Mutations in an antibody Fv against a DUF4288 protein

The surface this antibody covers is mostly helical, with a strand and loops alongside, and mixes charged side chains with aromatic and aliphatic ones. It belongs to a DUF4288 domain-containing protein from Pseudomonadota.

Target sequence: MSMFIGVDILEYLASWASSKSKIFSGESLIVELSERLGDEVKAQYIEIEGNGLLSRATLWETGNLVLEAIDIESEQHAISEIYELRDHAQIDDKLNWWLSEIATYEKV

Starting design: VH: QITLKESGPTLVKPTQTLTLTCTVSGFSLLLFNVNWIRQPPGKALEWLGVIYTTGYTDYNAAFMSRLTITKDNSKNQVVLTMNNMDPVDTATYYCARNGYSKKGAYIEYWGQGTLVTVSS VL: DIQMTQSPSSLSASVGDRVTITCKASQDIEDNLAWYQQKPGKAPKLLIYDATTLQTGVPDRFSGSGYGTDFTFTISSLQPEDIATYFCQQYNDYPYTFGQGTKLEIK

This is the structural model for those sequences.
């Protein structure tokens, strides 16, 4: 049984983004949180531009999460992950990993 | 140098409230979750709960009725509060930071631990 | 809760020996398993995460294997400084749970 039944996980995504405001400023990262999108199944994404990456995290109400980061110069994916998540703890784990990889990314 | 340091050691009487402060350095509480774990004498480690970078918490169901974890990001402090202590709660208490992989969040760095004794 | 059953509970071995410790989960945890070393009076130290990945700074003589429910931790050639208690921990589901530990001694 999914932990997401009756839980607004898109609110968790928004809270997560808000909690990182000092990190975004300190790393010179440009961040956009989208509106909620979709009809029957809502989704929301965070886009981050910085450290030579164009990055996006897209979360659906179902617990599906897509994490991306594209190196602007090489046009190769630095991050390309797809998850089916059970609860907000897993969402938190993946977002923290994604942000850490973006923040420490080094071009070769 | 990533460090976590628990306050104490602490002696509490049965029914009293335990308060432990974990002071961290070398990393930001805005980037890493912090766990509390305890080890009763001669027994396995028990996970108590976690506070997320967002301030949300998750607790082990066995303790959730009397457990509160809070933090102050600017002071680099994570605080454990556990009500109604009993002699069976005597243990070494650790705070510990997660590390992250694309597969999950594992416990990466541990504090030195602090002895909590619950005795009349 | 996911139970972690670790064996053996204690082990004596000689310097240079190959040491193997096993950990069994009561349900599928994929590779969400870590191994720790805890020396007397000290905090646990992470050796291996994601079942097989060696933590930075940990000597190559330590290794891990397994997937699903059955996991193995190996010290290829035991050194005197490896005297410790070793335990596994699953992080697939909350609550996180730990093996009871294996106390390793040198003969």
């Amino acid at each position: 049984m999914s932990m997401f039944i009756g839980v607004d996980i898109l609110e968790y995504l928004a809270s997560w983004a808000s909690s990182k405001s000092k990190i975004f400023s300190g790393e010179s990262l440009i961040v956009e949180l989208s509106e909620r999108l979709g009809d029957e199944v809502k989704a929301q994404y965070i886009e981050i531009e910085g450290n030579g990456l164009l990055s996006r995290a897209t979360l659906w109400e179902t617990g599906n999460l897509v994490l991306e980061a594209i190196d602007i110069e090489s046009e190769q994916h630095a991050i390309s992950e797809i998850y089916e998540l059970r609860d907000h703890a897993q969402i938190d784990d993946k977002l923290n990993w994604w942000l850490s990889e973006i923040a420490t990314y080094e071009k070769v | 140098q990533i460090t976590l340091k628990e306050s104490g050691p602490t002696l509490v009487k049965p029914t009293q409230t335990l308060t432990l402060t974990c002071t961290v350095s070398g990393f930001s509480l805005l980037l890493f979750n912090v766990n509390w774990i305890r080890q009763p004498p001669g027994k396995a480690l028990e996970w108590l709960g976690v506070i997320y970078t967002t301030g949300y918490t998750d607790y082990n169901a066995a303790f959730m009725s009397r457990l509160t974890i809070t933090k102050d990001n600017s002071k680099n402090q994570v605080v454990l509060t556990m009500n109604n202590m009993d002699p069976v709660d005597t243990a070494t208490y650790y705070c510990a930071r997660n590390g992250y992989s694309k597969k999950g969040a594992y416990i990466e760095y541990w504090g030195q631990g602090t002895l909590v004794t619950v005795s009349s | 809760d996911i139970q972690m059953t670790q064996s053996p509970s204690s082990l004596s071995a000689s310097v240079g020996d190959r040491v193997t410790i096993t950990c069994k989960a009561s349900q599928d945890i994929e590779d969400n398993l870590a191994w720790y070393q805890q020396k007397p009076g000290k905090a646990p130290k992470l050796l291996i995460y994601d079942a097989t990945t060696l933590q930075t700074g940990v000597p190559d003589r330590f290794s891990g294997s397994g997937y699903g429910t059955d996991f193995t931790f190996t010290i290829s050639s035991l050194q005197p400084e490896d005297i410790a208690t070793y335990f596994c921990q699953q992080y697939n589901d909350y609550p996180y749970t730990f093996g009871q530990g294996t106390k390793l001694e040198i003969k």

Binder residues are marked HC (heavy chain) or LC (light chain), and unmarked residues are the target's. Numbering is sequential along each chain. All structures here are computed, and outcomes are estimated from their interfaces rather than measured. Each candidate is built on and compared with the incumbent, the best design so far.

1. What does HC K102->V do in CDR-H3? Prediction: the candidate is predicted to bind far worse. The lysine forms a salt bridge with E81, makes a backbone hydrogen bond to Y83 and lies against W97. Short, uncharged valine cannot make that bridge, but no reliable complex emerges to show what else changes.

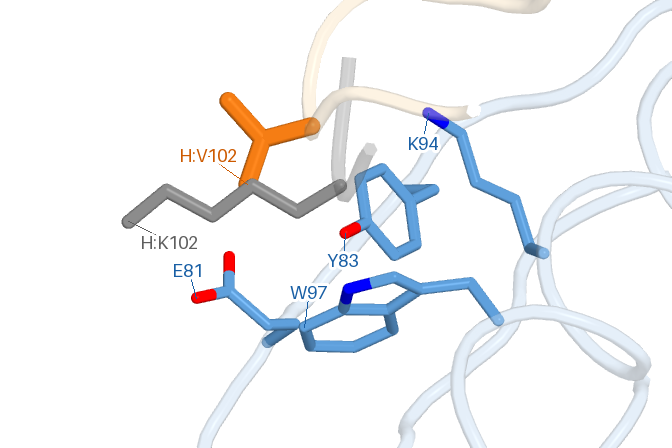
HC K102->V near E81, Y83, K94 and W97, with the old side chain gray, the new one orange and target residues blue. Here and below, any dashes link polar atoms that lie close in one sampled model; the text goes by what most predictions agree on, which may be fewer bonds.

2. How does HC L31->V + LC N92->D fare? Prediction: the pair is predicted to be beneficial, and both mutations enter the incumbent. In CDR-H1, valine keeps leucine's contact with I23. In CDR-L3, asparagine's backbone hydrogen bond to R86 gives way to a glancing contact. Aspartate may attract that arginine, but the contacts do not explain the gain or single out either mutation.

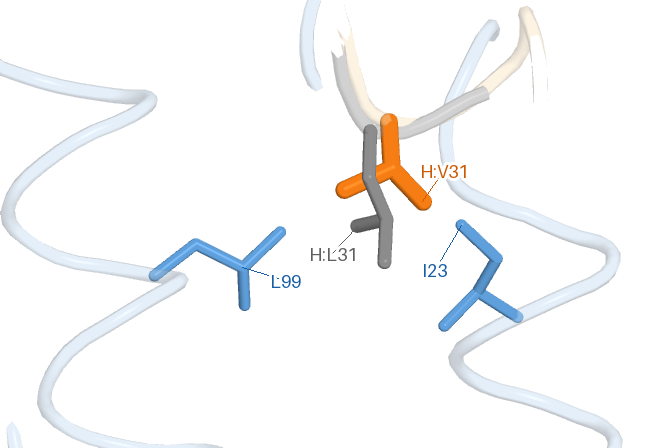
HC L31->V beside I23 and L99.

3. What if two tyrosines change together, in HC Y52->I + HC Y100->N? Prediction: this candidate is predicted to bind much worse. HC Y52 rests against H88, A89 and D92, while HC Y100 covers D93, N96 and W97 and hydrogen-bonds to N96. The smaller replacements probably cover less of this helix, though the binder's placement becomes too uncertain to tell.

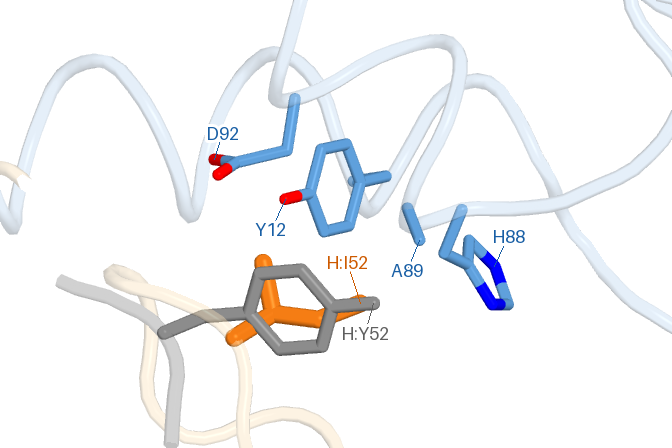
HC Y52->I with Y12, H88, A89 and D92.

4. What follows from HC T57->V in CDR-H2? Prediction: the mutation is predicted to be strongly deleterious. The threonine has no consistent target contact, yet the valine candidate finds no dependable binding position. Contacts cannot explain this. Perhaps the hydroxyl, here exchanged for a methyl, helps shape the loop.

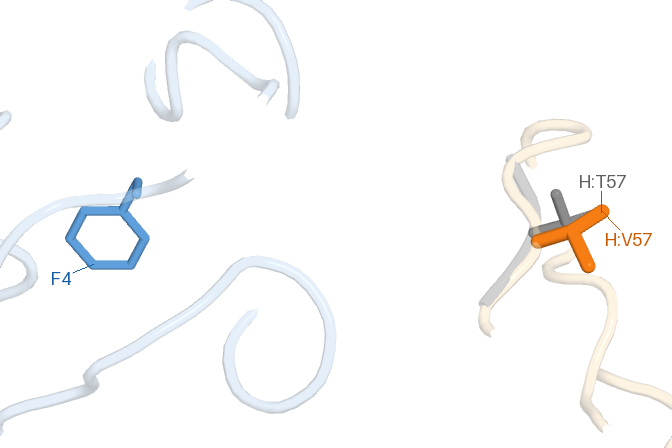
HC T57->V shown with F4.

5. And next door, HC Y56->V? Prediction: the Fv is predicted to bind far worse. The tyrosine lies against V7 and Y12, a hydrophobic patch suited to a broad ring. Valine may be too short to reach it, although the resulting complex is too uncertain to read.

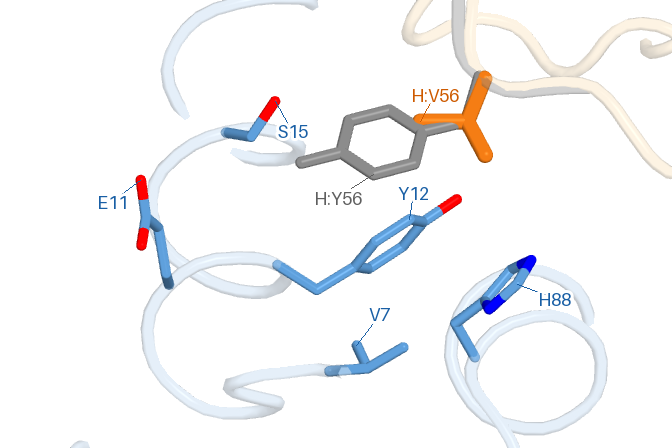
HC Y56->V among V7, E11, Y12, S15 and H88.

6. How does CDR-H3 take HC A105->K? Prediction: lysine is predicted to be highly deleterious. Alanine sits against D93, and with lysine no trustworthy arrangement of the partners appears. The charges are complementary, but a site that fits a methyl group may lack room for a long side chain.

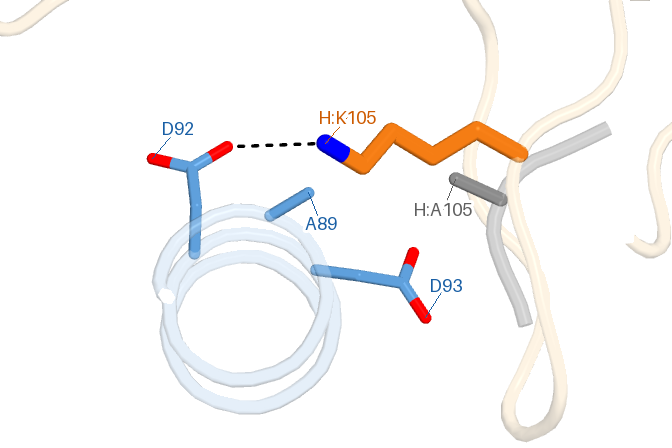
HC A105->K near A89, D92 and D93.

7. What comes of HC Y100->H + HC S101->I? Prediction: together they are predicted to be strongly deleterious. The tyrosine spans D93, N96 and W97, and the serine only brushes W97. The new contacts cannot be assigned reliably. A smaller ring, a bulkier neighbour or both could be responsible.

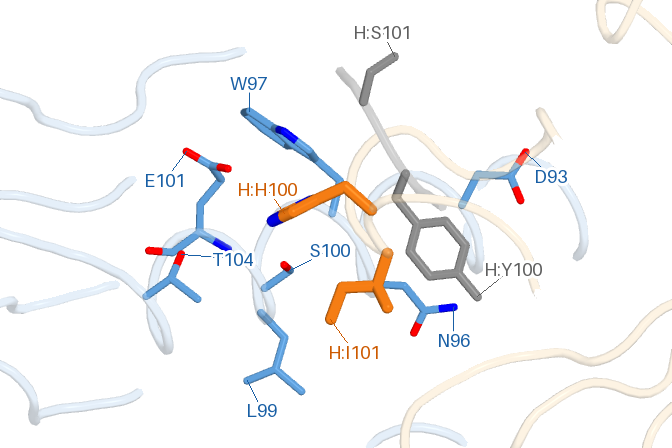
HC Y100->H + HC S101->I laid onto the earlier design's pose, near D93, N96, W97 and S100.

8. What happens with HC Y52->R? Prediction: this candidate is predicted to bind better, and it becomes the incumbent. Arginine gives up tyrosine's contact with H88, keeps those with A89 and D92, and adds salt bridges to D92 and D93. Its long stem apparently preserves the packing while its positive tip matches the acidic pair.

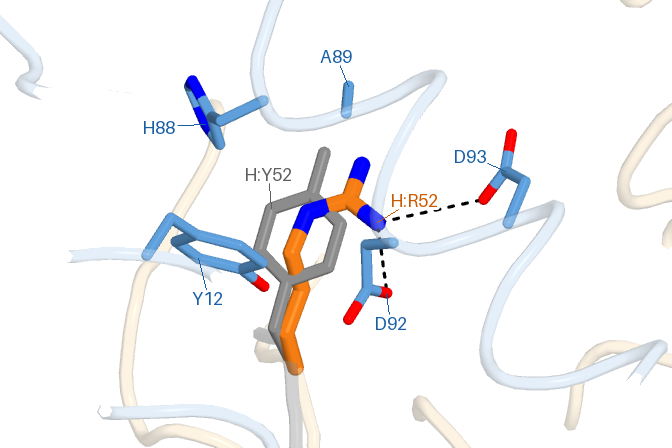
HC Y52->R with H88, A89, D92 and D93.

9. Where does HC K102->P + LC D93->S lead? Prediction: the double mutant is predicted to bind worse. Proline retains the W97 contact and the backbone hydrogen bond to Y83, and adds one to K94, but the E81 salt bridge goes. LC D93 touches M1 and pairs with R86, whereas serine merely grazes R86. Losing two salt bridges plausibly explains the decline, though their shares are unknown.

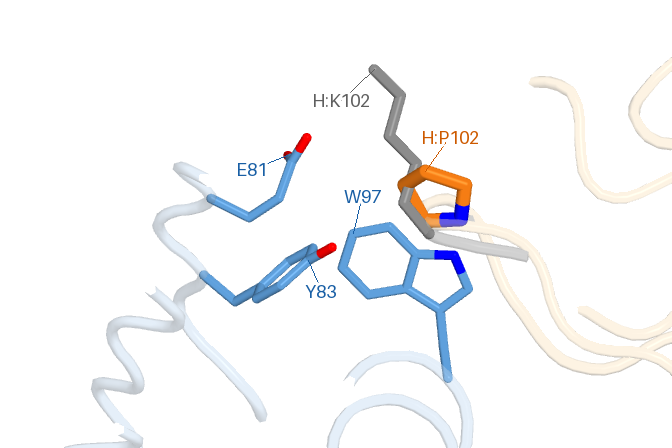
HC K102->P beside E81, Y83 and W97.

10. What does HC Y100->N do alone? Prediction: it is predicted to be severely deleterious. Tyrosine's hydrogen bond to N96 and its packing against N96 and W97 dwindle to faint contacts with those two and S100. Nearby, HC K102 switches its backbone hydrogen bond from Y83 to K94, HC K103 loses its own to K94, and HC A105 leaves D93. The ring therefore seems to help seat the whole loop.

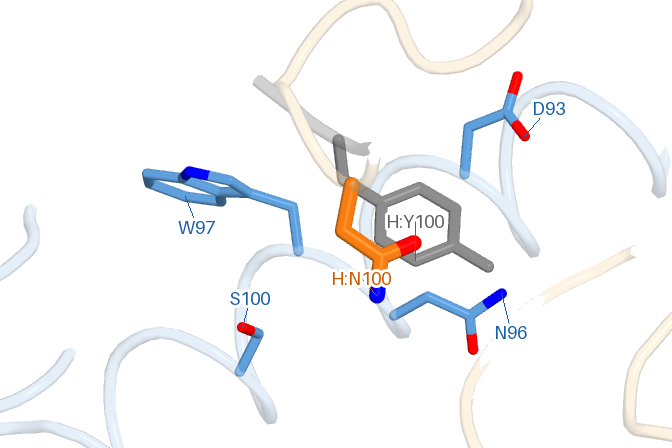
HC Y100->N near D93, N96, W97 and S100.

11. What about HC V31->L, a return to the starting residue? Prediction: with leucine the Fv is predicted to bind better, making this the incumbent. Valine touches only I23, while leucine also reaches L99, and HC Y100 regains contact with D93. The extra carbon appears to let one side chain span both hydrophobic residues. This hints that LC N92->D drove candidate 2's gain, although the background has since changed.

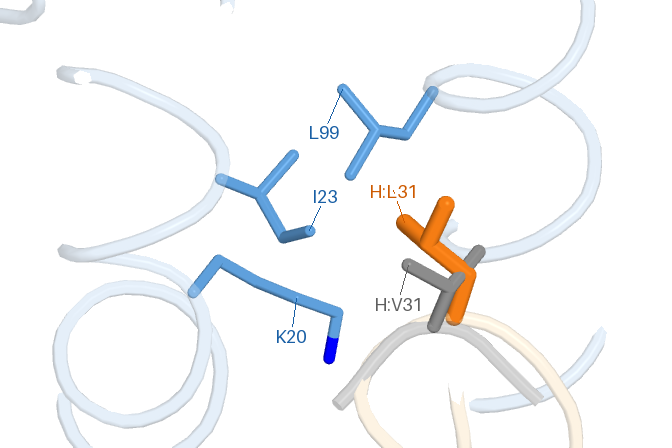
HC V31->L with K20, I23 and L99.

12. How does HC R52->V compare? Prediction: the valine candidate is predicted to bind much worse. It still meets A89 and D92 but loses both salt bridges, and HC D58 loses its hydrogen bond to H88. HC N33 shifts its hydrogen bond from D92 to D93, and HC T53 gains bonds to D92. These neutral partners seem a poor substitute for a positive charge.

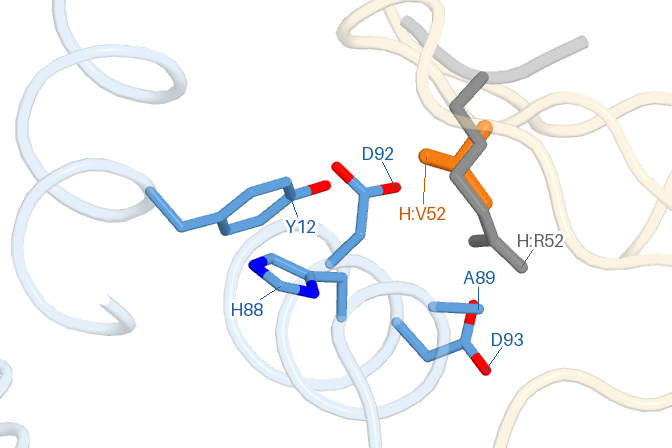
HC R52->V among H88, A89, D92 and D93.

13. What is the effect of reversing a charge with HC K102->E? Prediction: the reversal is predicted to be deleterious. Like proline, glutamate keeps the W97 contact and makes backbone hydrogen bonds to Y83 and K94, but cannot pair with E81. Every replacement tried here removes the positive charge, which suggests that the salt bridge matters. The contacts leave open why valine's setback is larger.

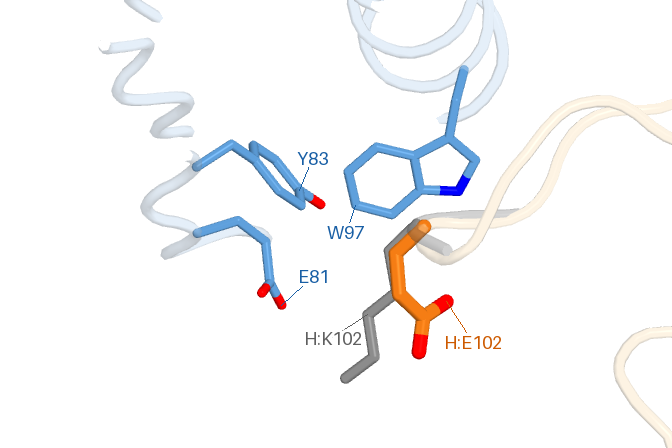
HC K102->E beside E81, Y83 and W97.

14. What does HC S101->G bring? Prediction: glycine is predicted to be strongly deleterious. Serine's marginal contact with W97 disappears, and HC N33 trades D92 for D93 as its hydrogen-bond partner. HC R52 gains a hydrogen bond to the backbone of A89, and HC K102 gains a backbone one to K94. These shifts hardly explain so large a loss, but glycine may leave CDR-H3 too flexible.

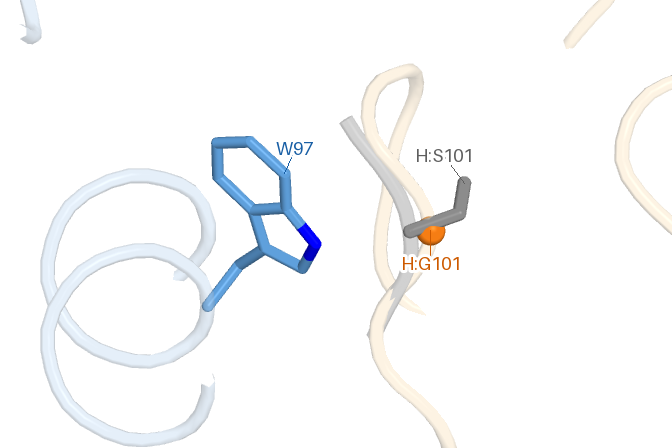
HC S101->G shown with W97.

15. How does the interface respond to HC K103->Q? Prediction: the mutation is predicted to be neutral, so the incumbent stays. Both residues hydrogen-bond to K94 through the backbone, and HC K102 adds a similar bond. A main-chain contact probably depends little on which of these side chains is present.

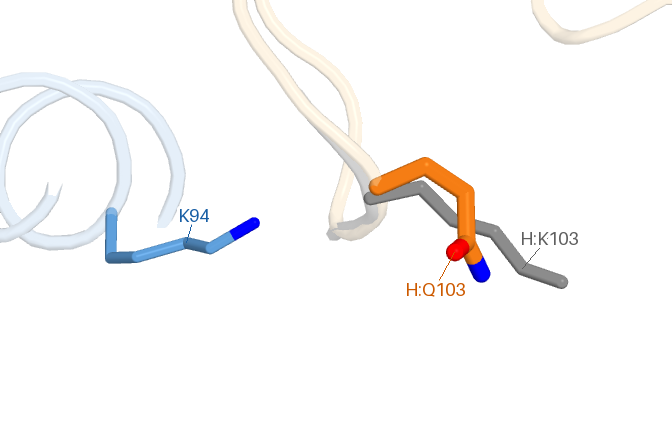
HC K103->Q beside K94.

The best design overall is candidate 11, which differs from the start by HC Y52->R + LC N92->D. It is predicted to bind far better than the starting design, with a confidently modelled interface.

Final design: VH: QITLKESGPTLVKPTQTLTLTCTVSGFSLLLFNVNWIRQPPGKALEWLGVIRTTGYTDYNAAFMSRLTITKDNSKNQVVLTMNNMDPVDTATYYCARNGYSKKGAYIEYWGQGTLVTVSS VL: DIQMTQSPSSLSASVGDRVTITCKASQDIEDNLAWYQQKPGKAPKLLIYDATTLQTGVPDRFSGSGYGTDFTFTISSLQPEDIATYFCQQYDDYPYTFGQGTKLEIK

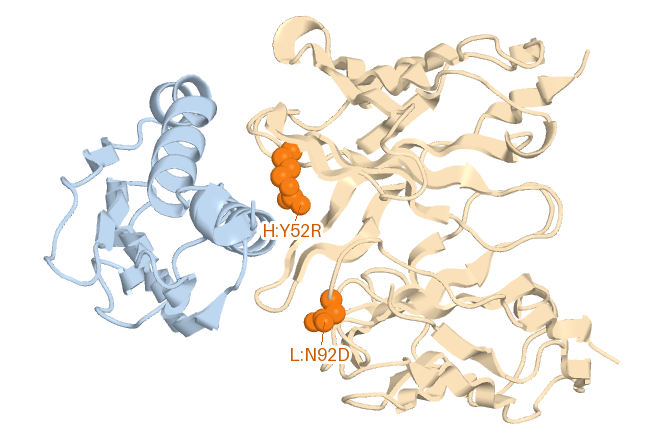
The whole final complex, with the target pale blue, the binder pale orange and the side chains that differ from the start as orange spheres.

So what does this target want from a binder? Along the helix from H88 to L99, the predictions favor arginine at HC 52 for D92 and D93, tyrosine at HC 100 for N96 and W97, and a small alanine at HC 105. Around these, they favor lysine at HC 102 facing E81, leucine at HC 31 spanning I23 and L99, and tyrosine at HC 56 against Y12. Aspartate at LC 92 belongs to the favored design, though it is never tested alone, and HC 103 accepts lysine or glutamine. The predictions argue against shrinking the tyrosines at HC 56 and HC 100, removing the positive charge at HC 52 or HC 102, and putting lysine at HC 105. They also favor keeping HC T57 and HC S101, which may support their loops despite having little contact with the target.